Client: The target is quinol monooxygenase YgiN from Hyphomicrobiales: MIIVAGEFRIPEDKRDAFLPAAQKVMAATRQETGCLLYTFAFDLEVAGLVRVFEKWESREALAAHFKTAHMAEWRQALSAIVVSGRSVKAYAADDGEPV

The starting antibody Fv, with heavy (HC) and light (LC) chains each numbered sequentially, is: VH: EVQLVESGGGLVQPGGSLRLSCAASGFTLNIKFINWVRQAPGKGLEWVGEIMKLKTTITTHYAESVKGRFTISRDDSKNSLYLQMNSLKTEDTAVYYCARFDLLLKISGEPYDVESPWGQGTTVTVSS VL: DIVMTQTPLSLSVTPGQPASISCKSSQSLVLYFVGTALNWVLQKPGQSPQRLIYEVSNRDSGVPDRFSGSGSGTDFTLKISRVEAEDVGVYYCMQTLYKTTFGQGTKLEIK

The predicted pose of the binder on its target:
């Protein structure tokens, strides 16, 4: 299993453009083979900070994800928004243990 | 060692059809992106399309120049893929290569494969 | 489609002299946590293409250290510090981010 986790910032005046684009890519990505979880969320305390958390069955599922048409559209939408502070990493992981 | 071997090239008339094969060895096709690339005489490299299968889902993409005319398919029992070329034009004349282009995903705690084999090519000539 | 623009299209180089090839993409090739989906491919005379450099700057096995790749985002460079006779062929930049595309190729010849 692969965990993708990280963050990026958006300008506050771009929130109205970001939300529908983010909702569209999340809906499309959740239908992909091997996508277990795909989430963007606004941080509760830092304005414009977006938290990224994803789960993928395999490296190959994640590779296929990057080559989808909806990911190409997403990258175009993000270039218009001009995100900053992007720090996103991928980790090999097991199912974890309840805390 | 990983290898790709193309076959099935030949001479066809415009409007005709031809099927190319690409046999893989040393790795399993079904979890890799395998690509068709062509090179017209005296010209550069042109991507034709790609295929991957993940579980039961098949993903294909095509260059606009061949979309609707060319179809990539696979046979898991032979570890092979095919390029079905229909409505061939003289501008489809080329050497056709199959090649593996994987994204290099840097995943903490997991080793990764950087292999990117190309086949030797098979020649397709579309001529009256 | 991502357009890859390569300059120059032809180089004639005296042996032992440096060579430099520029490649520009119509959009960023950066994939976060992956790197940059920019590769260099060499096709020697009468041979099939083979990858030379992957992810901007990583040499494939057996590639001499006189070859180096650099760049970021949309602007990339392949350099040969001292050209040798075996380096003749056509060099292509190749993006693998989305629907793979190639530069036009740069033919390297020995003067």

Consultant: All structures and binding effects discussed here are predicted by computation, not measured.

Client: What does HC P111E do?

Consultant: Predicted affinity is about the same. The backbone of HC Pro111, in CDR-H3, hydrogen-bonds to target Arg59, whereas glutamate only grazes that arginine despite its opposite charge. The parent, our best design so far, stays.

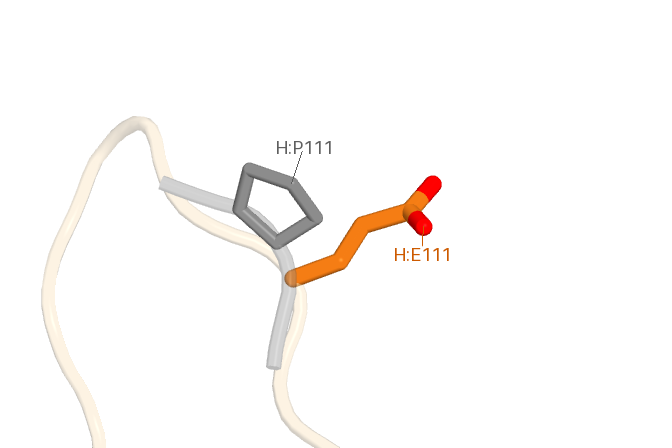
HC P111E, with the old side chain gray and the new orange; target residues, blue in close-ups, are too distant to appear. Only one of the repeated predictions is pictured each time, with dashes for its possible hydrogen bonds; only those that persist from model to model count as bonds in the text.

Client: And HC Y112L + LC T96L + LC Y98H?

Consultant: This mutant is predicted to bind much like the parent. In CDR-L3, LC Tyr98 rests against target Lys67, Ala69 and Ala72, while histidine keeps only Ala72. Both leucines, like the residues they replace, hardly reach the target.

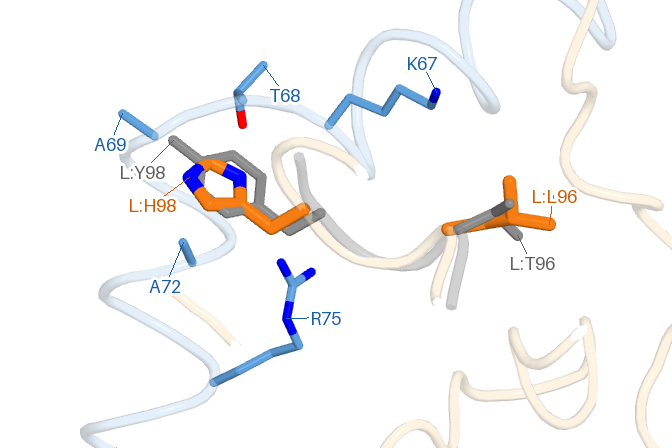
LC Y98H + LC T96L with target Lys67, Ala69 and Ala72.

Client: What about HC P111S + LC L97V?

Consultant: Predicted binding holds level. Serine loses the backbone hydrogen bond to target Arg59, and the shorter valine gives up leucine's packing against target Arg75. Neither contact seems essential.

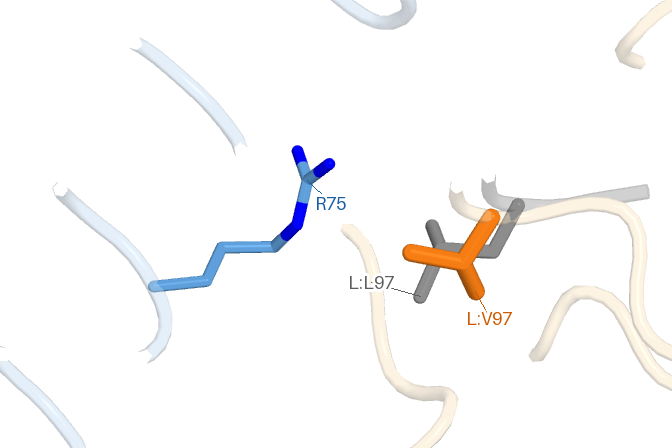
LC L97V beside target Arg75.

Client: How does LC Y98D fare?

Consultant: Predicted affinity hardly moves. Aspartate loses the ring's contacts with target Lys67, Ala69 and Ala72, merely skimming Ala72 and Arg75, which suggests the tyrosine contributes little overall.

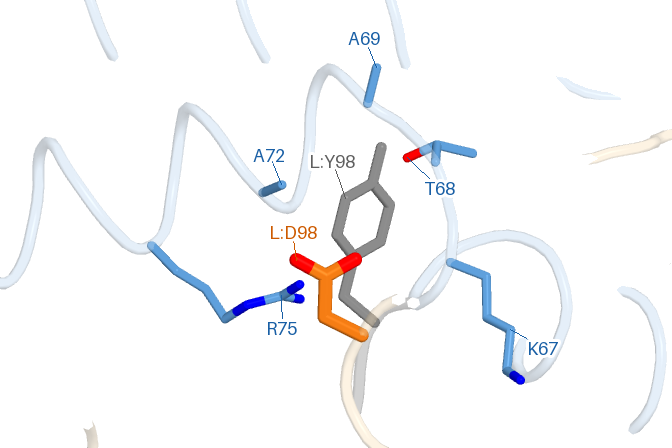
LC Y98D with target Lys67, Ala69, Ala72 and Arg75.

Client: What happens with HC I31G + HC E110L?

Consultant: The mutant is predicted to bind better and becomes the parent. In CDR-H3, HC Glu110 forms a salt bridge with target Arg59; leucine instead packs against Arg59 and Ala92 and makes a backbone hydrogen bond to that arginine. In CDR-H1, glycine largely removes isoleucine's contact with target Glu60. Either the new packing or removing a greasy group beside an acid could help.

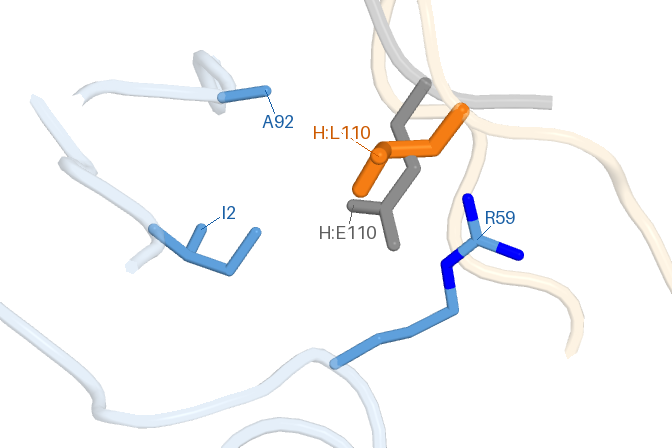
HC E110L with target Ile2, Arg59 and Ala92.

Client: And LC Q27L?

Consultant: Predicted affinity is essentially unchanged. Glutamine and leucine alike only brush target Gln76 from CDR-L1, so the parent stands.

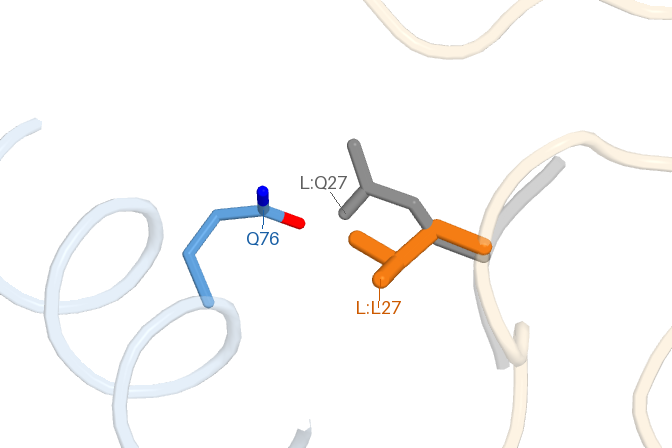
LC Q27L near target Gln76.

Client: What comes of HC F33Y + HC Y112E?

Consultant: It is predicted to bind about equally well. In CDR-H1, tyrosine keeps phenylalanine's contacts with target Ala64 and Lys67 but loses Ala63, and HC Met52 comes off target Glu60. HC Glu112 stays as marginal to target Arg59 as the tyrosine it replaces.

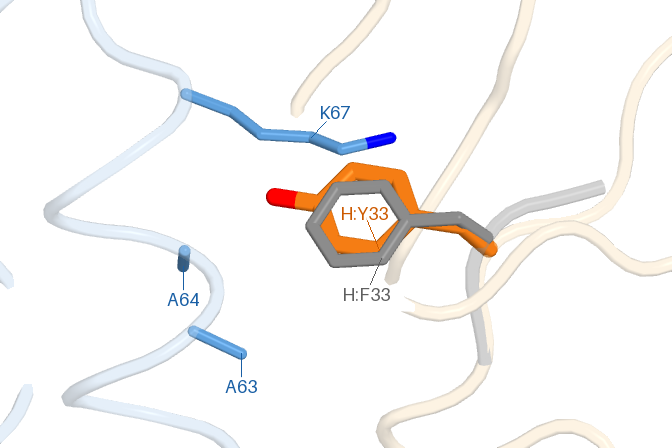
HC F33Y with target Ala63, Ala64 and Lys67.

Client: How about HC E50Y + HC L105F?

Consultant: No real change in affinity is predicted. In CDR-H2, tyrosine trades a salt bridge with target Lys67 for packing against it. HC Phe105 preserves leucine's backbone hydrogen bond to target Arg59 and its seat on helical residues Arg59, Leu62, Ala63 and Phe66.

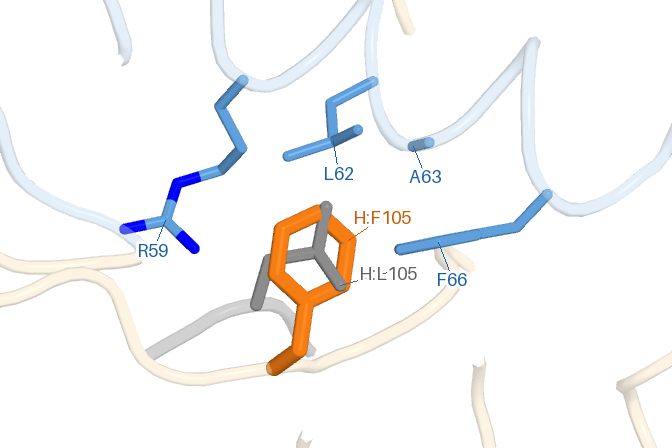
HC L105F with target Arg59, Leu62, Ala63 and Phe66.

Client: And HC T57Y + HC L105I?

Consultant: Predicted binding again matches the parent's. Isoleucine retains leucine's contacts, so this patch apparently accepts several hydrophobic shapes. HC Tyr57 exchanges a hydrogen bond to target Thr33 for packing against Thr33 and Ala61. Meanwhile, HC Phe33 and HC Met52 lose target Ala64, and HC Leu54 loses target Thr33.

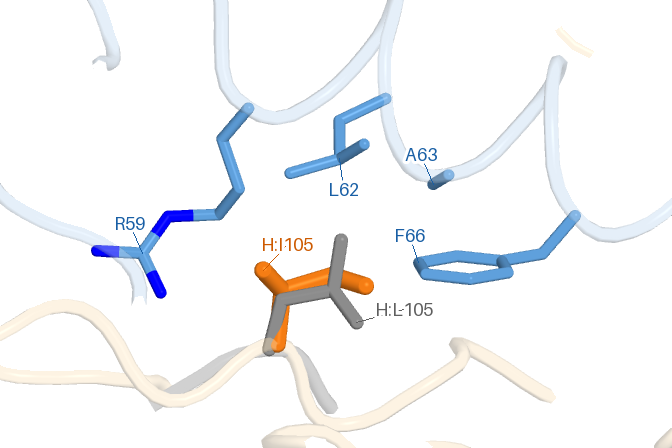
HC L105I with target Arg59, Leu62, Ala63 and Phe66.

Client: What does LC Q27H + LC Y32H + LC Y98D give?

Consultant: Similar predicted affinity. LC Tyr32 lies against target Arg86 and Val88; histidine keeps only Arg86, adding a hydrogen bond to it. LC His27 and LC Asp98 make no lasting contact, and HC Phe33, HC Leu103 and LC Leu97 each lose some packing. The contacts don't explain why these losses cost so little.

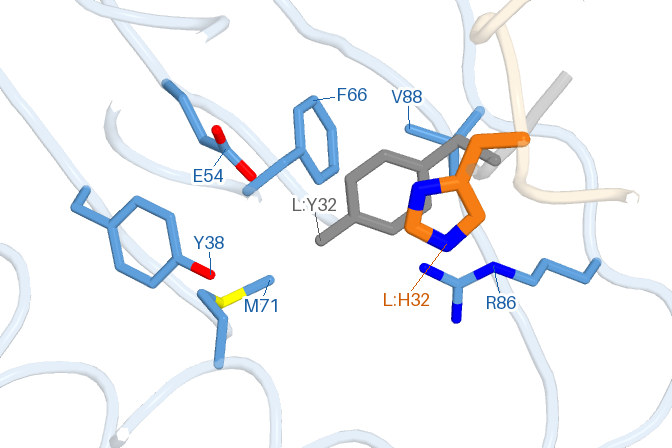
LC Y32H with target Phe66, Met71, Arg86 and Val88.

Client: What about HC P111A + HC Y112F?

Consultant: The pair is predicted to bind no better or worse. Alanine keeps proline's backbone hydrogen bond to target Arg59, which phenylalanine, like tyrosine, scarcely reaches. HC Thr57 gains packing against target Thr33, but the parent stays.

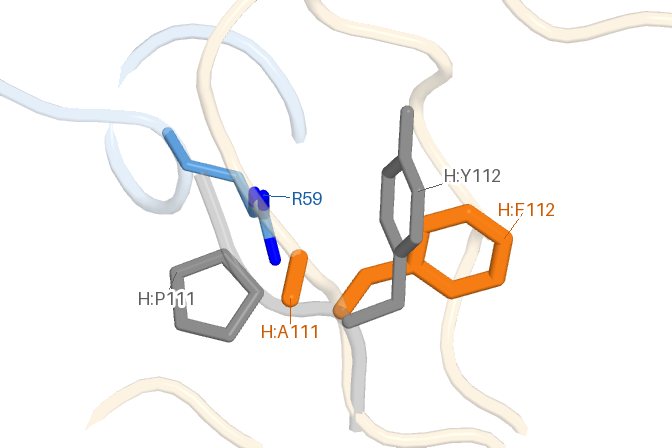
HC P111A + HC Y112F beside target Arg59.

Client: And HC I107L + HC L110E + LC T96L?

Consultant: Predicted affinity remains comparable. HC Leu107 keeps target Ile2, Arg59 and Ala90 but loses Tyr91 and Ala92. The restored HC Glu110 only grazes target Arg59, LC Leu96 loses threonine's backbone hydrogen bond to target Lys67, and HC Phe33 leaves target Ala63. This tolerance cautions against crediting HC Leu110 alone for the earlier gain.

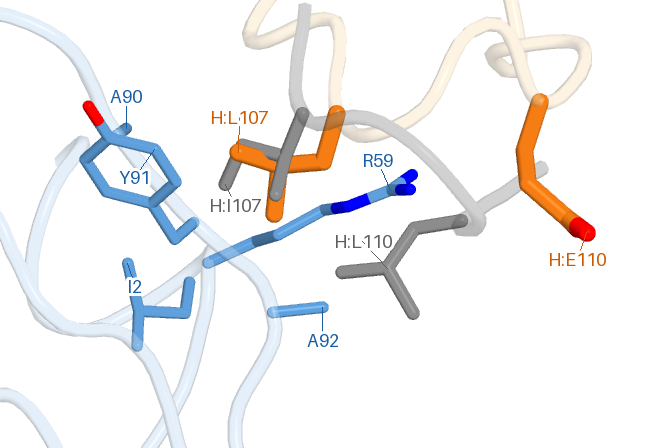
HC I107L + HC L110E with target Ile2, Arg59, Ala90, Tyr91 and Ala92.

Client: How does LC T100N fare?

Consultant: Predicted affinity is higher, and the replacement is carried forward. Threonine has no stable target contact from this CDR-L3 position, whereas asparagine hydrogen-bonds to target Lys67. Its amide reaches farther and offers an oxygen to the lysine's charged tip, which probably explains the gain, even though HC Phe33 loses target Ala64.

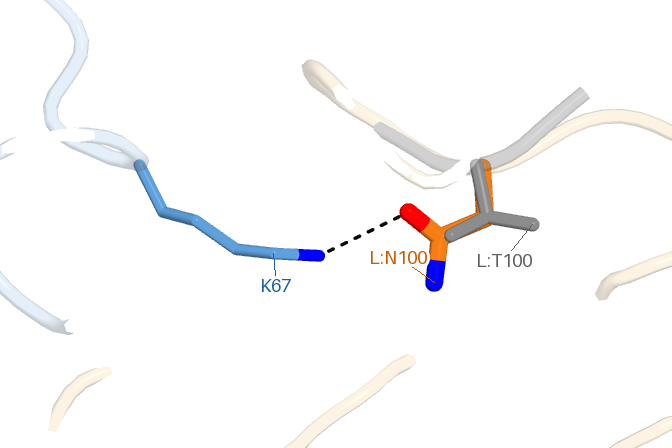
LC T100N beside target Lys67.

Client: What happens with HC F33T?

Consultant: This mutant is predicted to bind worse, so phenylalanine stays. Its ring lies against target Ala63 and Lys67, while threonine holds no contact. Since tyrosine is tolerated in an earlier mutant, the position probably needs a large side chain to reach the helix.

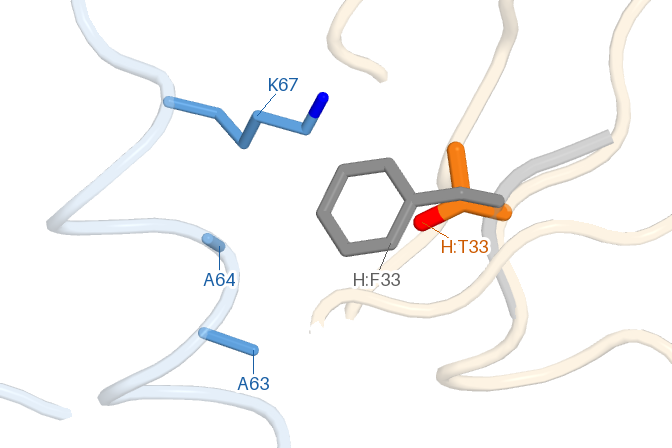
HC F33T with target Ala63, Ala64 and Lys67.

Client: What about HC S108P + LC Y32E + LC F33I?

Consultant: Together they are predicted to bind better, making a new parent. Where LC Tyr32 simply leans on target Arg86, glutamate forms a salt bridge with target Arg75 and a backbone hydrogen bond to Arg86, packing against both plus Phe66 and Met71. LC Phe33 covers target Val4, Leu62, Phe66, Val88 and Ala90; isoleucine keeps only Phe66. HC Pro108, like serine, just skims target Ala90 and Ala92. HC His61 loses target Lys67, and LC Val34 loses target Phe66. The new charge pair is a plausible cause, but proline might also stiffen CDR-H3, and no mutant separates the three.

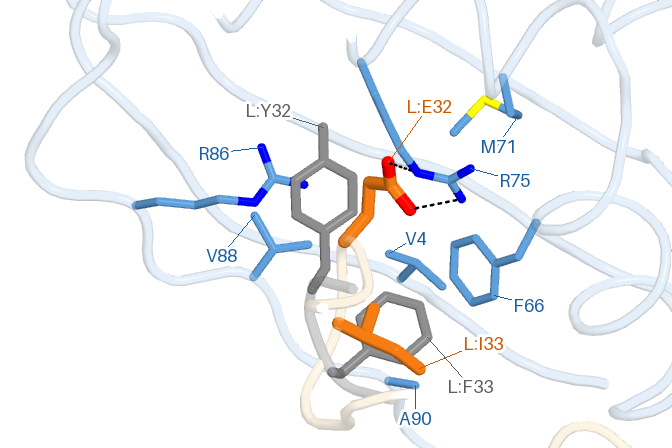
LC F33I + LC Y32E with target Val4, Phe66, Met71, Arg75 and Arg86.

Client: And HC Y112L + LC V34G?

Consultant: Predicted affinity is higher, and both are kept. HC Leu112 packs against target Arg59, which tyrosine hardly reaches, while LC Gly34, like valine, only brushes target Val88. LC Gln27 gains a hydrogen bond to target Gln76, and LC Glu32 loses packing against target Arg75 but keeps the salt bridge. An earlier mutant containing HC Y112L shows neither the leucine's packing nor a gain, so the benefit may depend on the surrounding replacements or come from glycine letting CDR-L1 adjust.

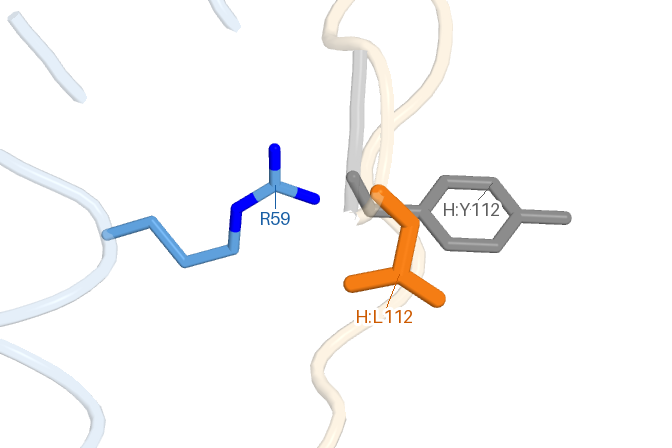
HC Y112L beside target Arg59.

Client: Which design is best overall?

Consultant: The one carrying HC I31G + S108P + E110L + Y112L and LC Y32E + F33I + V34G + T100N. It is predicted to bind far better than the start, with a confidently modelled interface: VH: EVQLVESGGGLVQPGGSLRLSCAASGFTLNGKFINWVRQAPGKGLEWVGEIMKLKTTITTHYAESVKGRFTISRDDSKNSLYLQMNSLKTEDTAVYYCARFDLLLKIPGLPLDVESPWGQGTTVTVSS VL: DIVMTQTPLSLSVTPGQPASISCKSSQSLVLEIGGTALNWVLQKPGQSPQRLIYEVSNRDSGVPDRFSGSGSGTDFTLKISRVEAEDVGVYYCMQTLYKNTFGQGTKLEIK

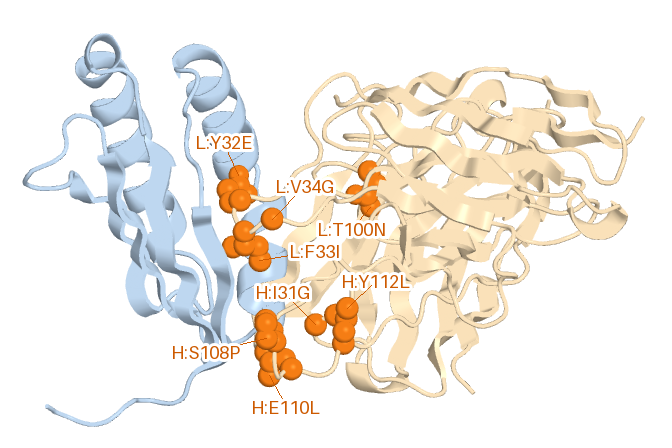
The final complex, with the target pale blue, the binder pale orange and side chains that differ from the start as orange spheres.

Client: What does this target want from a binder?

Consultant: The predictions favor hydrophobic cover along the target's helical face from Arg59 to Lys67: an aromatic ring at HC 33, leucine at HC 103, and leucine, isoleucine or phenylalanine at HC 105. HC Ile107, HC Leu110 and LC Ile33 extend that cover onto the target's strands, and HC Leu112 lies against target Arg59.

They also favor well-placed polar partners for the target's basic residues: LC Asn100 for Lys67, the only gain traced to a single replacement, and LC Glu32 for Arg75, supported only in combination. Charge alone seems insufficient, since acids at HC 111 or LC 98 form no salt bridge and bring no predicted benefit. The clearest thing to avoid is shrinking HC Phe33 to a small polar residue such as threonine.